# Designing a nanobody against the histidine kinase SLN1

A leucine on one helix of the histidine protein kinase SLN1 lies amid the side chains of the starting nanobody. Around it, the target presents a mix of nonpolar and charged residues and a nearby strand.

Target sequence: GPGDISHLRVLVAEDNLVNQEVISRMLKQEGITNLTMACNGAKAIDFVKESIENNENFDLIFMDVQMPEVDGLKATKMIRKNLQYNKPIIALTAFADESNVKECLNSGMSGFITKPISKTNIKKVLVEFLSN

Starting nanobody: QVQLVESGGGLVQPGGSLRLSCVDSRSVSSSYEKNWYRQAPGKERELVAALTKGGSTSYADSVKGRFTISRDNAKNTVYLQMRDLKPEDTAVYYCNLISYELGAFAPWGQGTQVTVSS

This is the structural model for those sequences.
């Protein structure tokens, strides 16, 4: 029913293995059971493309901004423009100064979480972007 | 979820004035930083004006002295007063809102077209 998030499809793009483990554990604690992990921006794009082709679109993407080669800003621009993905994409960023936040906004992000990621931050995002 | 509707654009001669409006459907604009962006054909979207929660304003160099951002919190509306318009101001204008506390951005609206030509 309304507010039940266990069925939602979530993608996390994060190249740091420790950060992957942390966010995965926090999402599972909140009841997310359908979780896909991308180790870089290119894999994130590939997973979104595949999900659309299979009619299994992700309901929410967490996108680390700082990733080698294809960073989170570039990946987001491509996902929005080339794949027409229109659901929430949440930046994971080490830097929440005005300039960096506005870059996230302009790339097509729906919001942001400042690292280090906390259970409180994750819960706020799930409430703000998925509860309704 | 916040939804933004921009209006007030149109065709105007050089030297003319327009006032753009942006209405926020969630009634939360008083707590957010308010921004106007514009996008000319073939160009990247650029920040034009910003109004912080505390009331501080900033402007792109190309519009300083000609544009004024303001708000009416009772109407959940953000304004961009544009004076002495020039052909290079021709663009689609968008408002946007940032909540640093929530880590949230308003979704981009459709924008409003401003065309400055003789």
């Amino acid at each position: 029913g309304p507010g039940d998030i266990s069925h939602l499809r979530v993608l996390v793009a994060e190249d740091n293995l420790v950060n992957q483990e942390v966010i995965s554990r926090m999402l599972k604690q909140e009841g997310i059971t359908n979780l896909t992990m991308a180790c870089n921006g290119a894999k994130a794009i590939d997973f979104v493309k595949e999900s659309i082709e299979n009619n299994e679109n992700f309901d929410l993407i967490f996108m680390d901004v700082q990733m080698p080669e294809v960073d989170g800003l570039k990946a987001t621009k491509m996902i929005r423009k080339n794949l027409q993905y229109n659901k929430p994409i949440i930046a994971l960023t080490a830097f929440a100064d005005e300039s960096n936040v506005k870059e996230c906004l302009n790339s097509g992000m729906s919001g942001f979480i400042t690292k280090p990621i906390s259970k409180t931050n994750i819960k706020k995002v799930l409430v703000e972007f998925l509860s309704n | 979820q916040v939804q933004l509707v921009e209006s007030g654009g149109g065709l105007v001669q050089p030297g003319g004035s327009l006032r753009l409006s942006c209405v926020d459907s969630r009634s939360v604009s008083s707590s957010y930083e308010k921004n106007w962006y514009r996008q000319a054909p073939g160009k990247e979207r650029e920040l034009v004006a910003a109004l912080t929660k505390g009331g501080s304003t900033s402007y792109a160099d190309s519009v300083k002295g000609r544009f004024t951002i303001s708000r009416d919190n009772a109407k959940n509306t953000v304004y961009l007063q544009m004076r002495d318009l020039k052909p290079e101001d021709t663009a689609v204008y968008y408002c946007n809102l940032i909540s640093y506390e929530l880590g949230a951005f308003a979704p981009w609206g459709q924008g409003t077209q401003v065309t400055v030509s003789s």

Every structure here is computed, and every statement about binding comes from a predicted rating of the interface, not a measurement. Residues are numbered sequentially along each chain, without an antibody numbering scheme.

That leucine is the target's L105, and the binder initially meets it with Y37 and W108 from the framework and N96, I98 and F105 from CDR3. Each design below is made from the template, meaning the best design so far, and compared with it.

## 1. A104K

What happens when a CDR3 alanine becomes lysine? A104K is predicted to strengthen binding, and this design becomes the template.

The alanine only grazes the target around S110, G111, E128 and F129. Lysine reaches far enough to form a salt bridge with the target's E128 and rest against F129. Its charged tip and hydrocarbon stem probably suit this pairing of an acid with an aromatic ring.

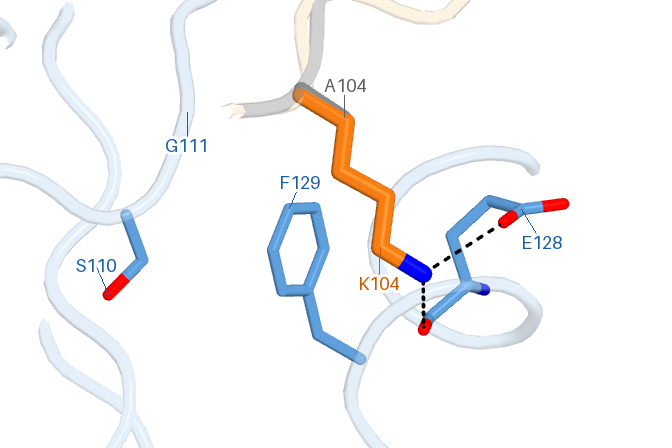
A104K beside the target's S110, G111, E128 and F129, with the old side chain gray, the new one orange and target residues blue. Each close-up shows one of several predicted models, with close polar atoms joined by dashes; the text counts only contacts that most of the models share.

## 2. N35G and A50W

How does the binder fare with N35G in CDR1 and A50W in CDR2? It is predicted to bind more tightly, and both edits enter the template.

The binder's N35 hydrogen-bonds to the target's K102, which A50 hardly reaches. Afterward, G35 has no lasting contact and W50 lies against that lysine. The binder's E33 and L47 lose their contacts with K102, including a salt bridge, while R45 gains a hydrogen bond to the target's N106 backbone and Y100 meets its F112. Glycine may make room for a ring that covers the lysine's stem, but neither edit can be credited alone.

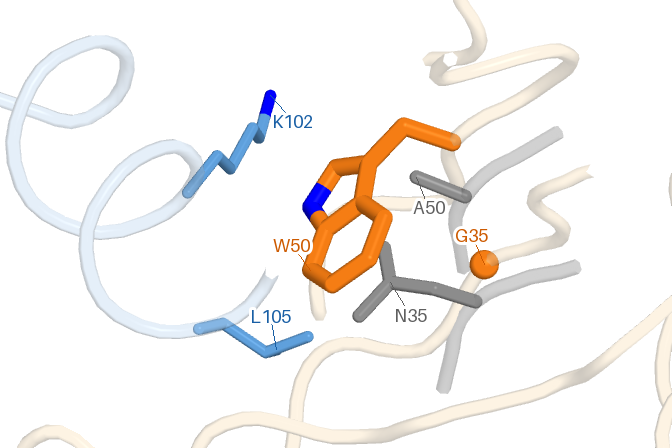
N35G and A50W with the target's K102 and L105.

## 3. Y100W

What does a larger ring at CDR3 position 100 do? Y100W is predicted to be tolerated, with essentially no change, so the template stays.

Tyrosine rests on the target's V101 and F112. Tryptophan keeps both and extends to A96 and E98. The added coverage brings no evident gain, which suggests that tyrosine already covers the useful surface.

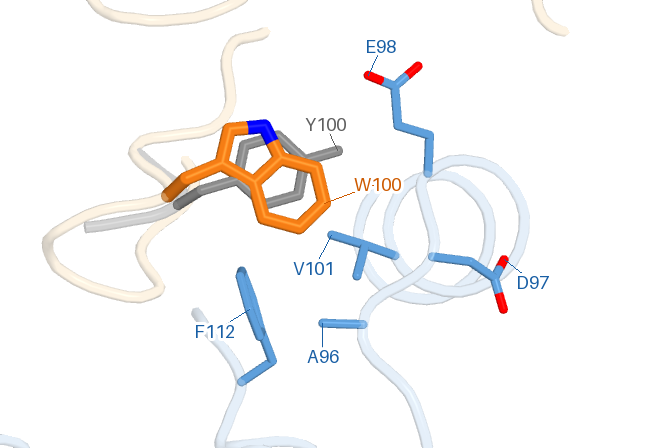
Y100W with the target's A96, D97, E98, V101 and F112.

## 4. I98Y and S99M

What follows from enlarging two CDR3 neighbors through I98Y and S99M? The pair is predicted to be severely damaging and is discarded.

In the template, I98 sits against the target's V101 and L105, while S99 just brushes F112. The variant cannot be placed reliably on the target, so its contacts are unknown. A bulky, polar-tipped tyrosine may not fit the isoleucine's nonpolar space, though methionine could also be responsible.

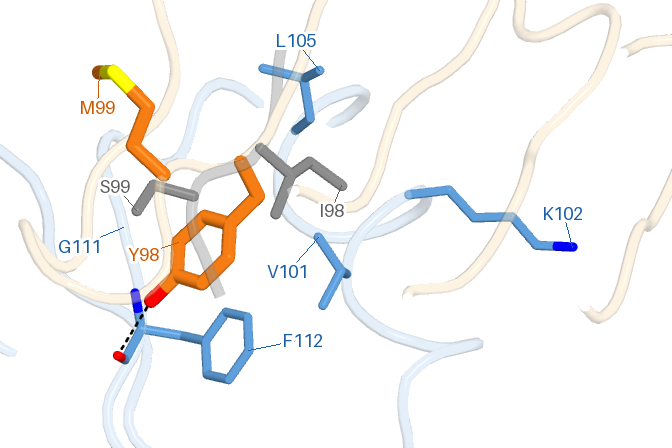
I98Y and S99M with the target's V101, K102, L105, G111 and F112.

## 5. F105L

Can leucine stand in for the phenylalanine at CDR3 position 105? With F105L, the binder is predicted to bind far more weakly, and the phenylalanine stays.

The ring contacts the target's V101, C104, L105, M109, S110, G111 and F112, and the residue's backbone hydrogen-bonds to that of S110. Leucine keeps all of this except V101. Elsewhere, the binder's Y100 trades F112 for E98, and its W108 gains a hydrogen bond to the target's L105 backbone. The likely problem is that leucine underfills a pocket suited to a broad, flat ring.

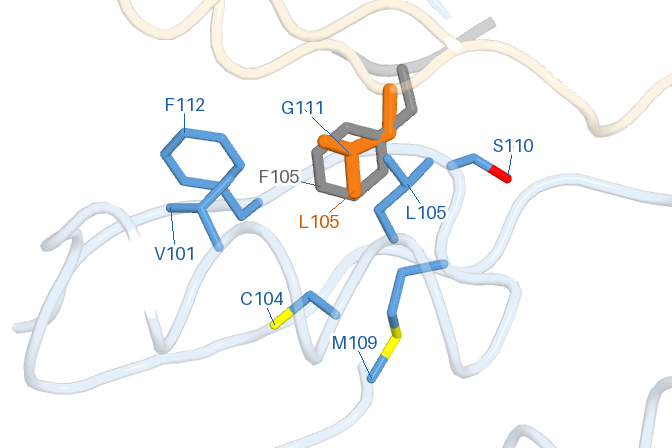
The binder's F105L edit amid the target's V101, C104, L105, M109, S110, G111 and F112.

## 6. K53V

Does it matter if a CDR2 lysine becomes valine? K53V leaves predicted binding about the same and is not carried forward.

Neither side chain keeps up any contact with the target. The position seems to lie outside the interface, where charge and shape have little effect.

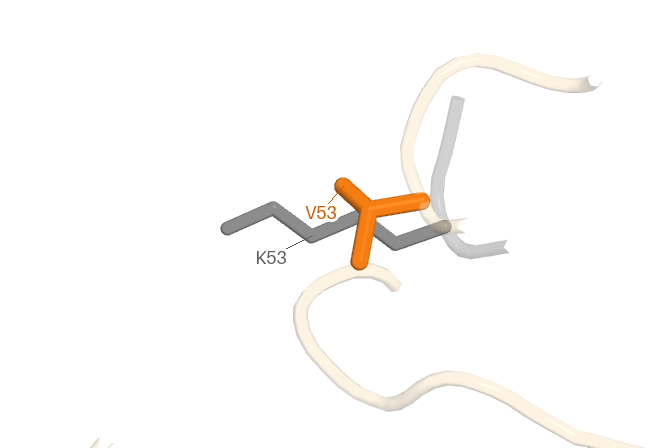
K53V, with no target residue near enough to be drawn.

## 7. E33H and W50Q

What comes of combining E33H in CDR1 with W50Q in CDR2? These edits are predicted to weaken binding greatly, and neither is kept.

Histidine removes the negative charge that E33 holds near the target's E98, but makes no persistent contact. Glutamine replaces the tryptophan's cover over K102 with hydrogen bonds to the target's E98 and K102. The binder's L47 returns to K102, while R45 loses its bond to the N106 backbone and Y100 leaves F112. Exposed hydrogen bonds compete with water and may be poor compensation for a large ring, although the two edits' effects cannot be separated.

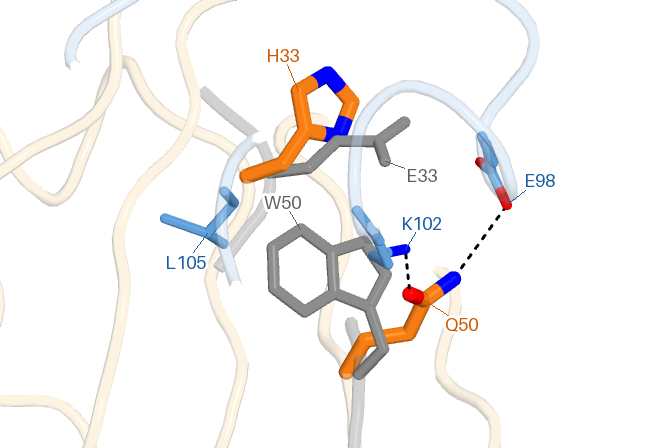
E33H and W50Q with the target's E98, K102 and L105.

## 8. Y100D

How does aspartate do in place of the CDR3 tyrosine? Y100D is predicted to be highly damaging, and the template is unchanged.

Tyrosine covers the target's V101 and F112, whereas the variant has no dependable modelled position. A short, charged side chain is probably a poor partner for those nonpolar residues, and the target's nearby E98 may repel it.

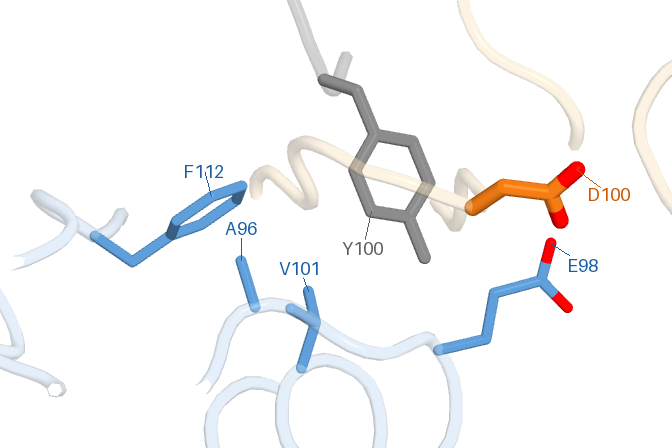
Y100D laid onto the earlier design's pose, with the target's A96, E98, V101 and F112.

## 9. I98P

What if proline takes CDR3 position 98? I98P is predicted to weaken binding sharply and is set aside.

The template's isoleucine lies against the target's V101 and L105, but the proline variant yields no trustworthy arrangement to compare. Proline has less reach, restricts the backbone and lacks an amide hydrogen, so it could disturb both the packing and the loop's shape.

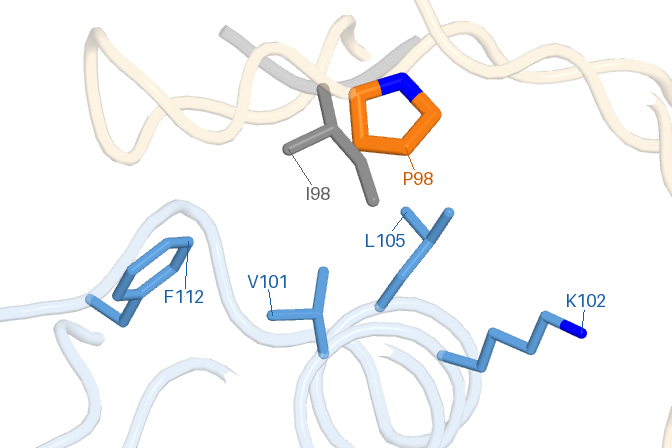
I98P with the target's V101, K102, L105 and F112.

## 10. Y100S

What about a small, uncharged residue at position 100? The Y100S design is predicted to bind much more weakly, so tyrosine remains.

Serine gives up the target's V101 and only skims F112. Since it carries no charge, repulsion cannot explain all the losses at this position. Removal of the ring is what serine and aspartate have in common.

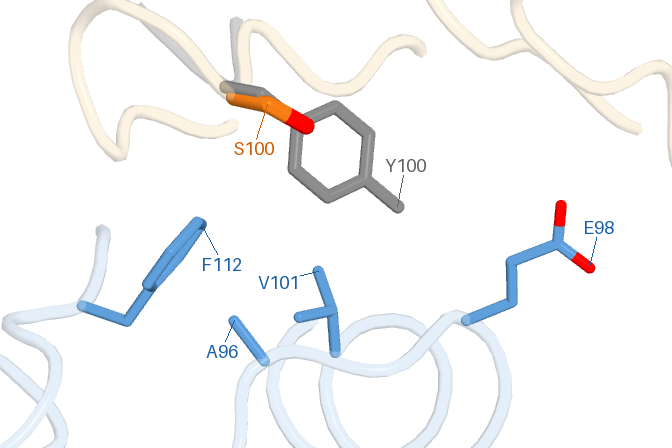
Y100S with the target's A96, E98, V101 and F112.

## 11. N96T

How does threonine compare with asparagine at the base of CDR3? N96T is predicted to weaken binding and is dropped.

Both residues touch the target's L105, and the binder's W108 even gains a hydrogen bond to that leucine's backbone. The contacts do not explain the loss. Threonine's branching close to the backbone may suit this spot less well.

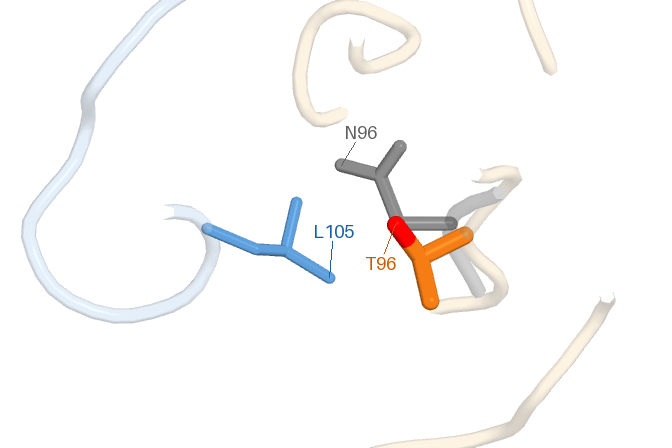
N96T beside the target's L105.

## 12. T52P

What does proline do at CDR2 position 52? T52P is predicted to be damaging, and the template keeps threonine.

The threonine makes only glancing contact with the target's E98, and proline has no regular partner. Farther off, the binder's Y37 loses the target's N106 and Y100 loses F112, while L47 gains K102. These scattered changes suggest that a reshaped CDR2 shifts how the binder sits.

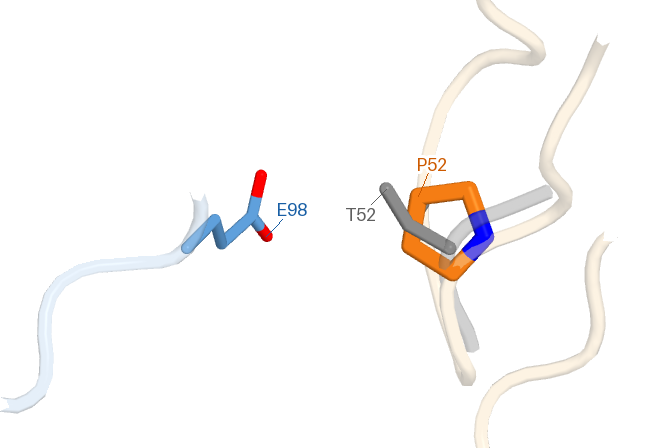
T52P near the target's E98.

## 13. L97G

What is the effect of removing a leucine side chain from CDR3? L97G is predicted to be advantageous, and this design becomes the template.

Position 97 makes only marginal contact with the target's L105, before and after, so the contacts offer no explanation. Glycine's flexibility might let the loop settle more easily.

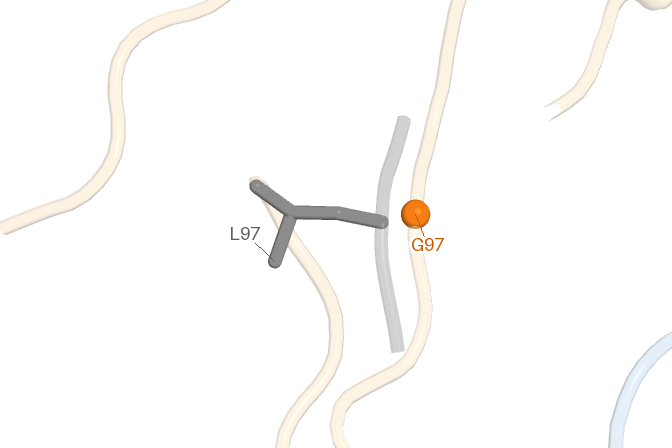
L97G, with no target residue near enough to be drawn.

## 14. I98F and G103Q

How do I98F and G103Q, both in CDR3, work together? The design is predicted to bind more weakly, and neither edit is adopted.

Phenylalanine touches the same target residues as isoleucine: V101, K102 and L105. Glutamine retains the glycine's backbone hydrogen bond with the target's F112, adds another bond to that backbone and leans against the residue. The binder's K104 gains contact with E128, but Y100 loses V101. The extra bulk may push Y100 out of place, though the cause cannot be assigned to either edit.

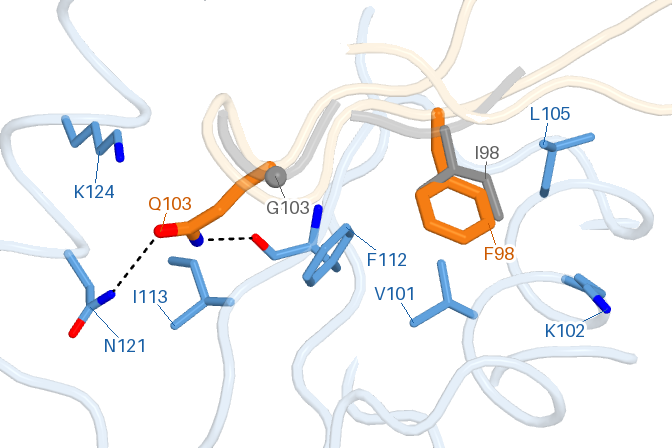
I98F and G103Q with the target's V101, K102, L105, F112, I113, N121 and K124.

## 15. Y100F

Does the tyrosine at position 100 need its hydroxyl? Y100F is predicted to be tolerated, with binding about level, and the template stays.

Phenylalanine holds on to the target's V101 and exchanges F112 for E98, while the binder's K104 gains contact with E128. Tyrosine, tryptophan and phenylalanine all reach V101 and fare alike, unlike serine and aspartate. An aromatic ring over V101 therefore seems to matter more than the hydroxyl or the F112 contact.

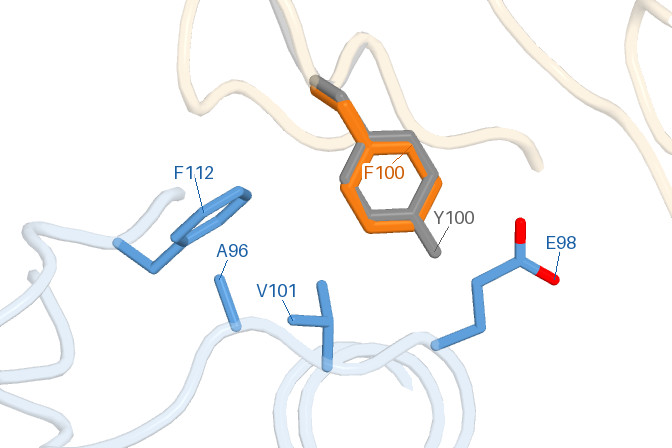
Y100F with the target's A96, E98, V101 and F112.

## 16. F105L

How does F105L behave now that the template carries G97? It is again predicted to weaken binding greatly and is not retained.

As before, leucine preserves the backbone bond with the target's S110 and most of the pocket contacts, but misses V101. The binder's Y100 again moves from F112 to E98. Y100F tolerates that same shift, so incomplete filling of the pocket is the likelier cause.

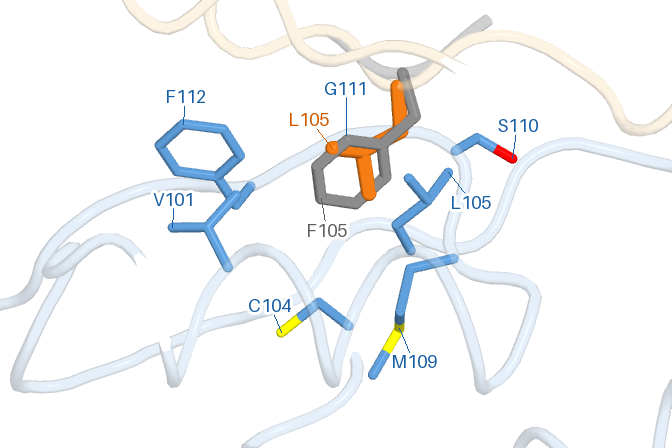
The binder's F105L edit with the target's V101, C104, L105, M109, S110, G111 and F112.

## 17. F105V

What happens with valine at the same position? F105V is predicted to be severely damaging, leaving the template as it is.

Phenylalanine spans the pocket from the target's V101 to F112, while the valine variant finds no convincing placement. Valine is smaller still than leucine, and together they suggest that nonpolar character is not enough without the ring's size and shape.

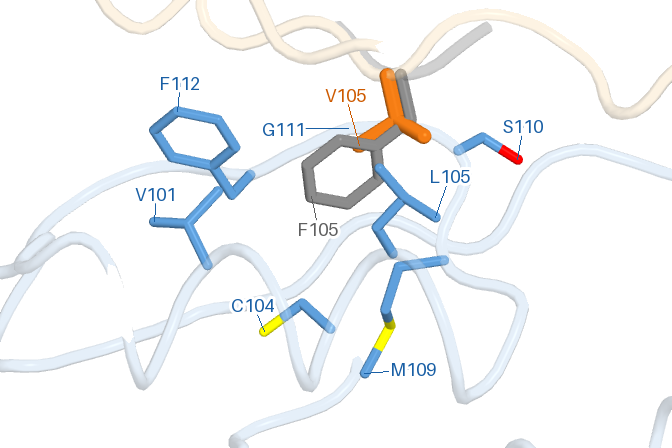
F105V with the target's V101, C104, L105, M109, S110, G111 and F112.

## What this target wants from a binder

The best design carries N35G, A50W, L97G and A104K. It is predicted to bind far more tightly than the starting nanobody, with a confidently modelled interface.

Final nanobody: QVQLVESGGGLVQPGGSLRLSCVDSRSVSSSYEKGWYRQAPGKERELVAWLTKGGSTSYADSVKGRFTISRDNAKNTVYLQMRDLKPEDTAVYYCNGISYELGKFAPWGQGTQVTVSS

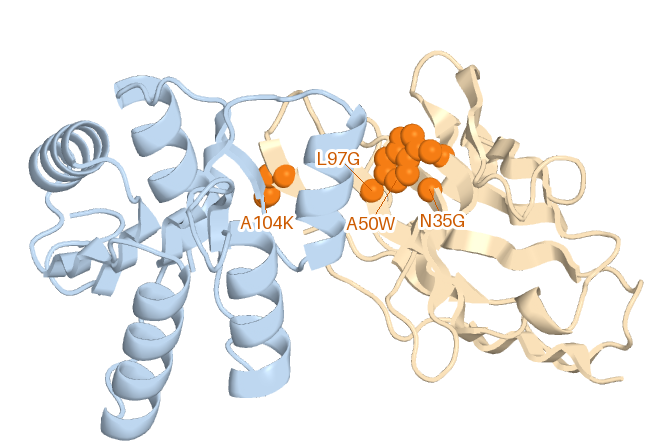
The final complex, with the target pale blue, the binder pale orange and side chains that differ from the start shown as orange spheres.

The predictions favor covering the nonpolar surface around the target's V101 and L105. The binder's F105 fills the pocket there, position 100 needs an aromatic ring, and I98 and N96 fare better than the replacements tried. Framework residues Y37 and W108 also flank the target's L105, R45 hydrogen-bonds to its N106, and the backbones of the binder's G103 and F105 pair with the target's F112 and S110.

Around this core, the predictions favor W50 together with G35 at the target's K102, glycine at binder position 97, and lysine at 104. That lysine rests against the target's F129 in the final model, but its earlier salt bridge is not evident, so charge may not be its main contribution.

They disfavor smaller aliphatic residues at binder position 105, small polar or acidic ones at 100, and proline at 52 or 98. Larger rings at 98 and glutamine at 50 are also suspect, though tried only alongside other edits. Here, extra contacts or hydrogen bonds do not by themselves improve predicted binding, and keeping the well-fitted nonpolar side chains appears to matter more.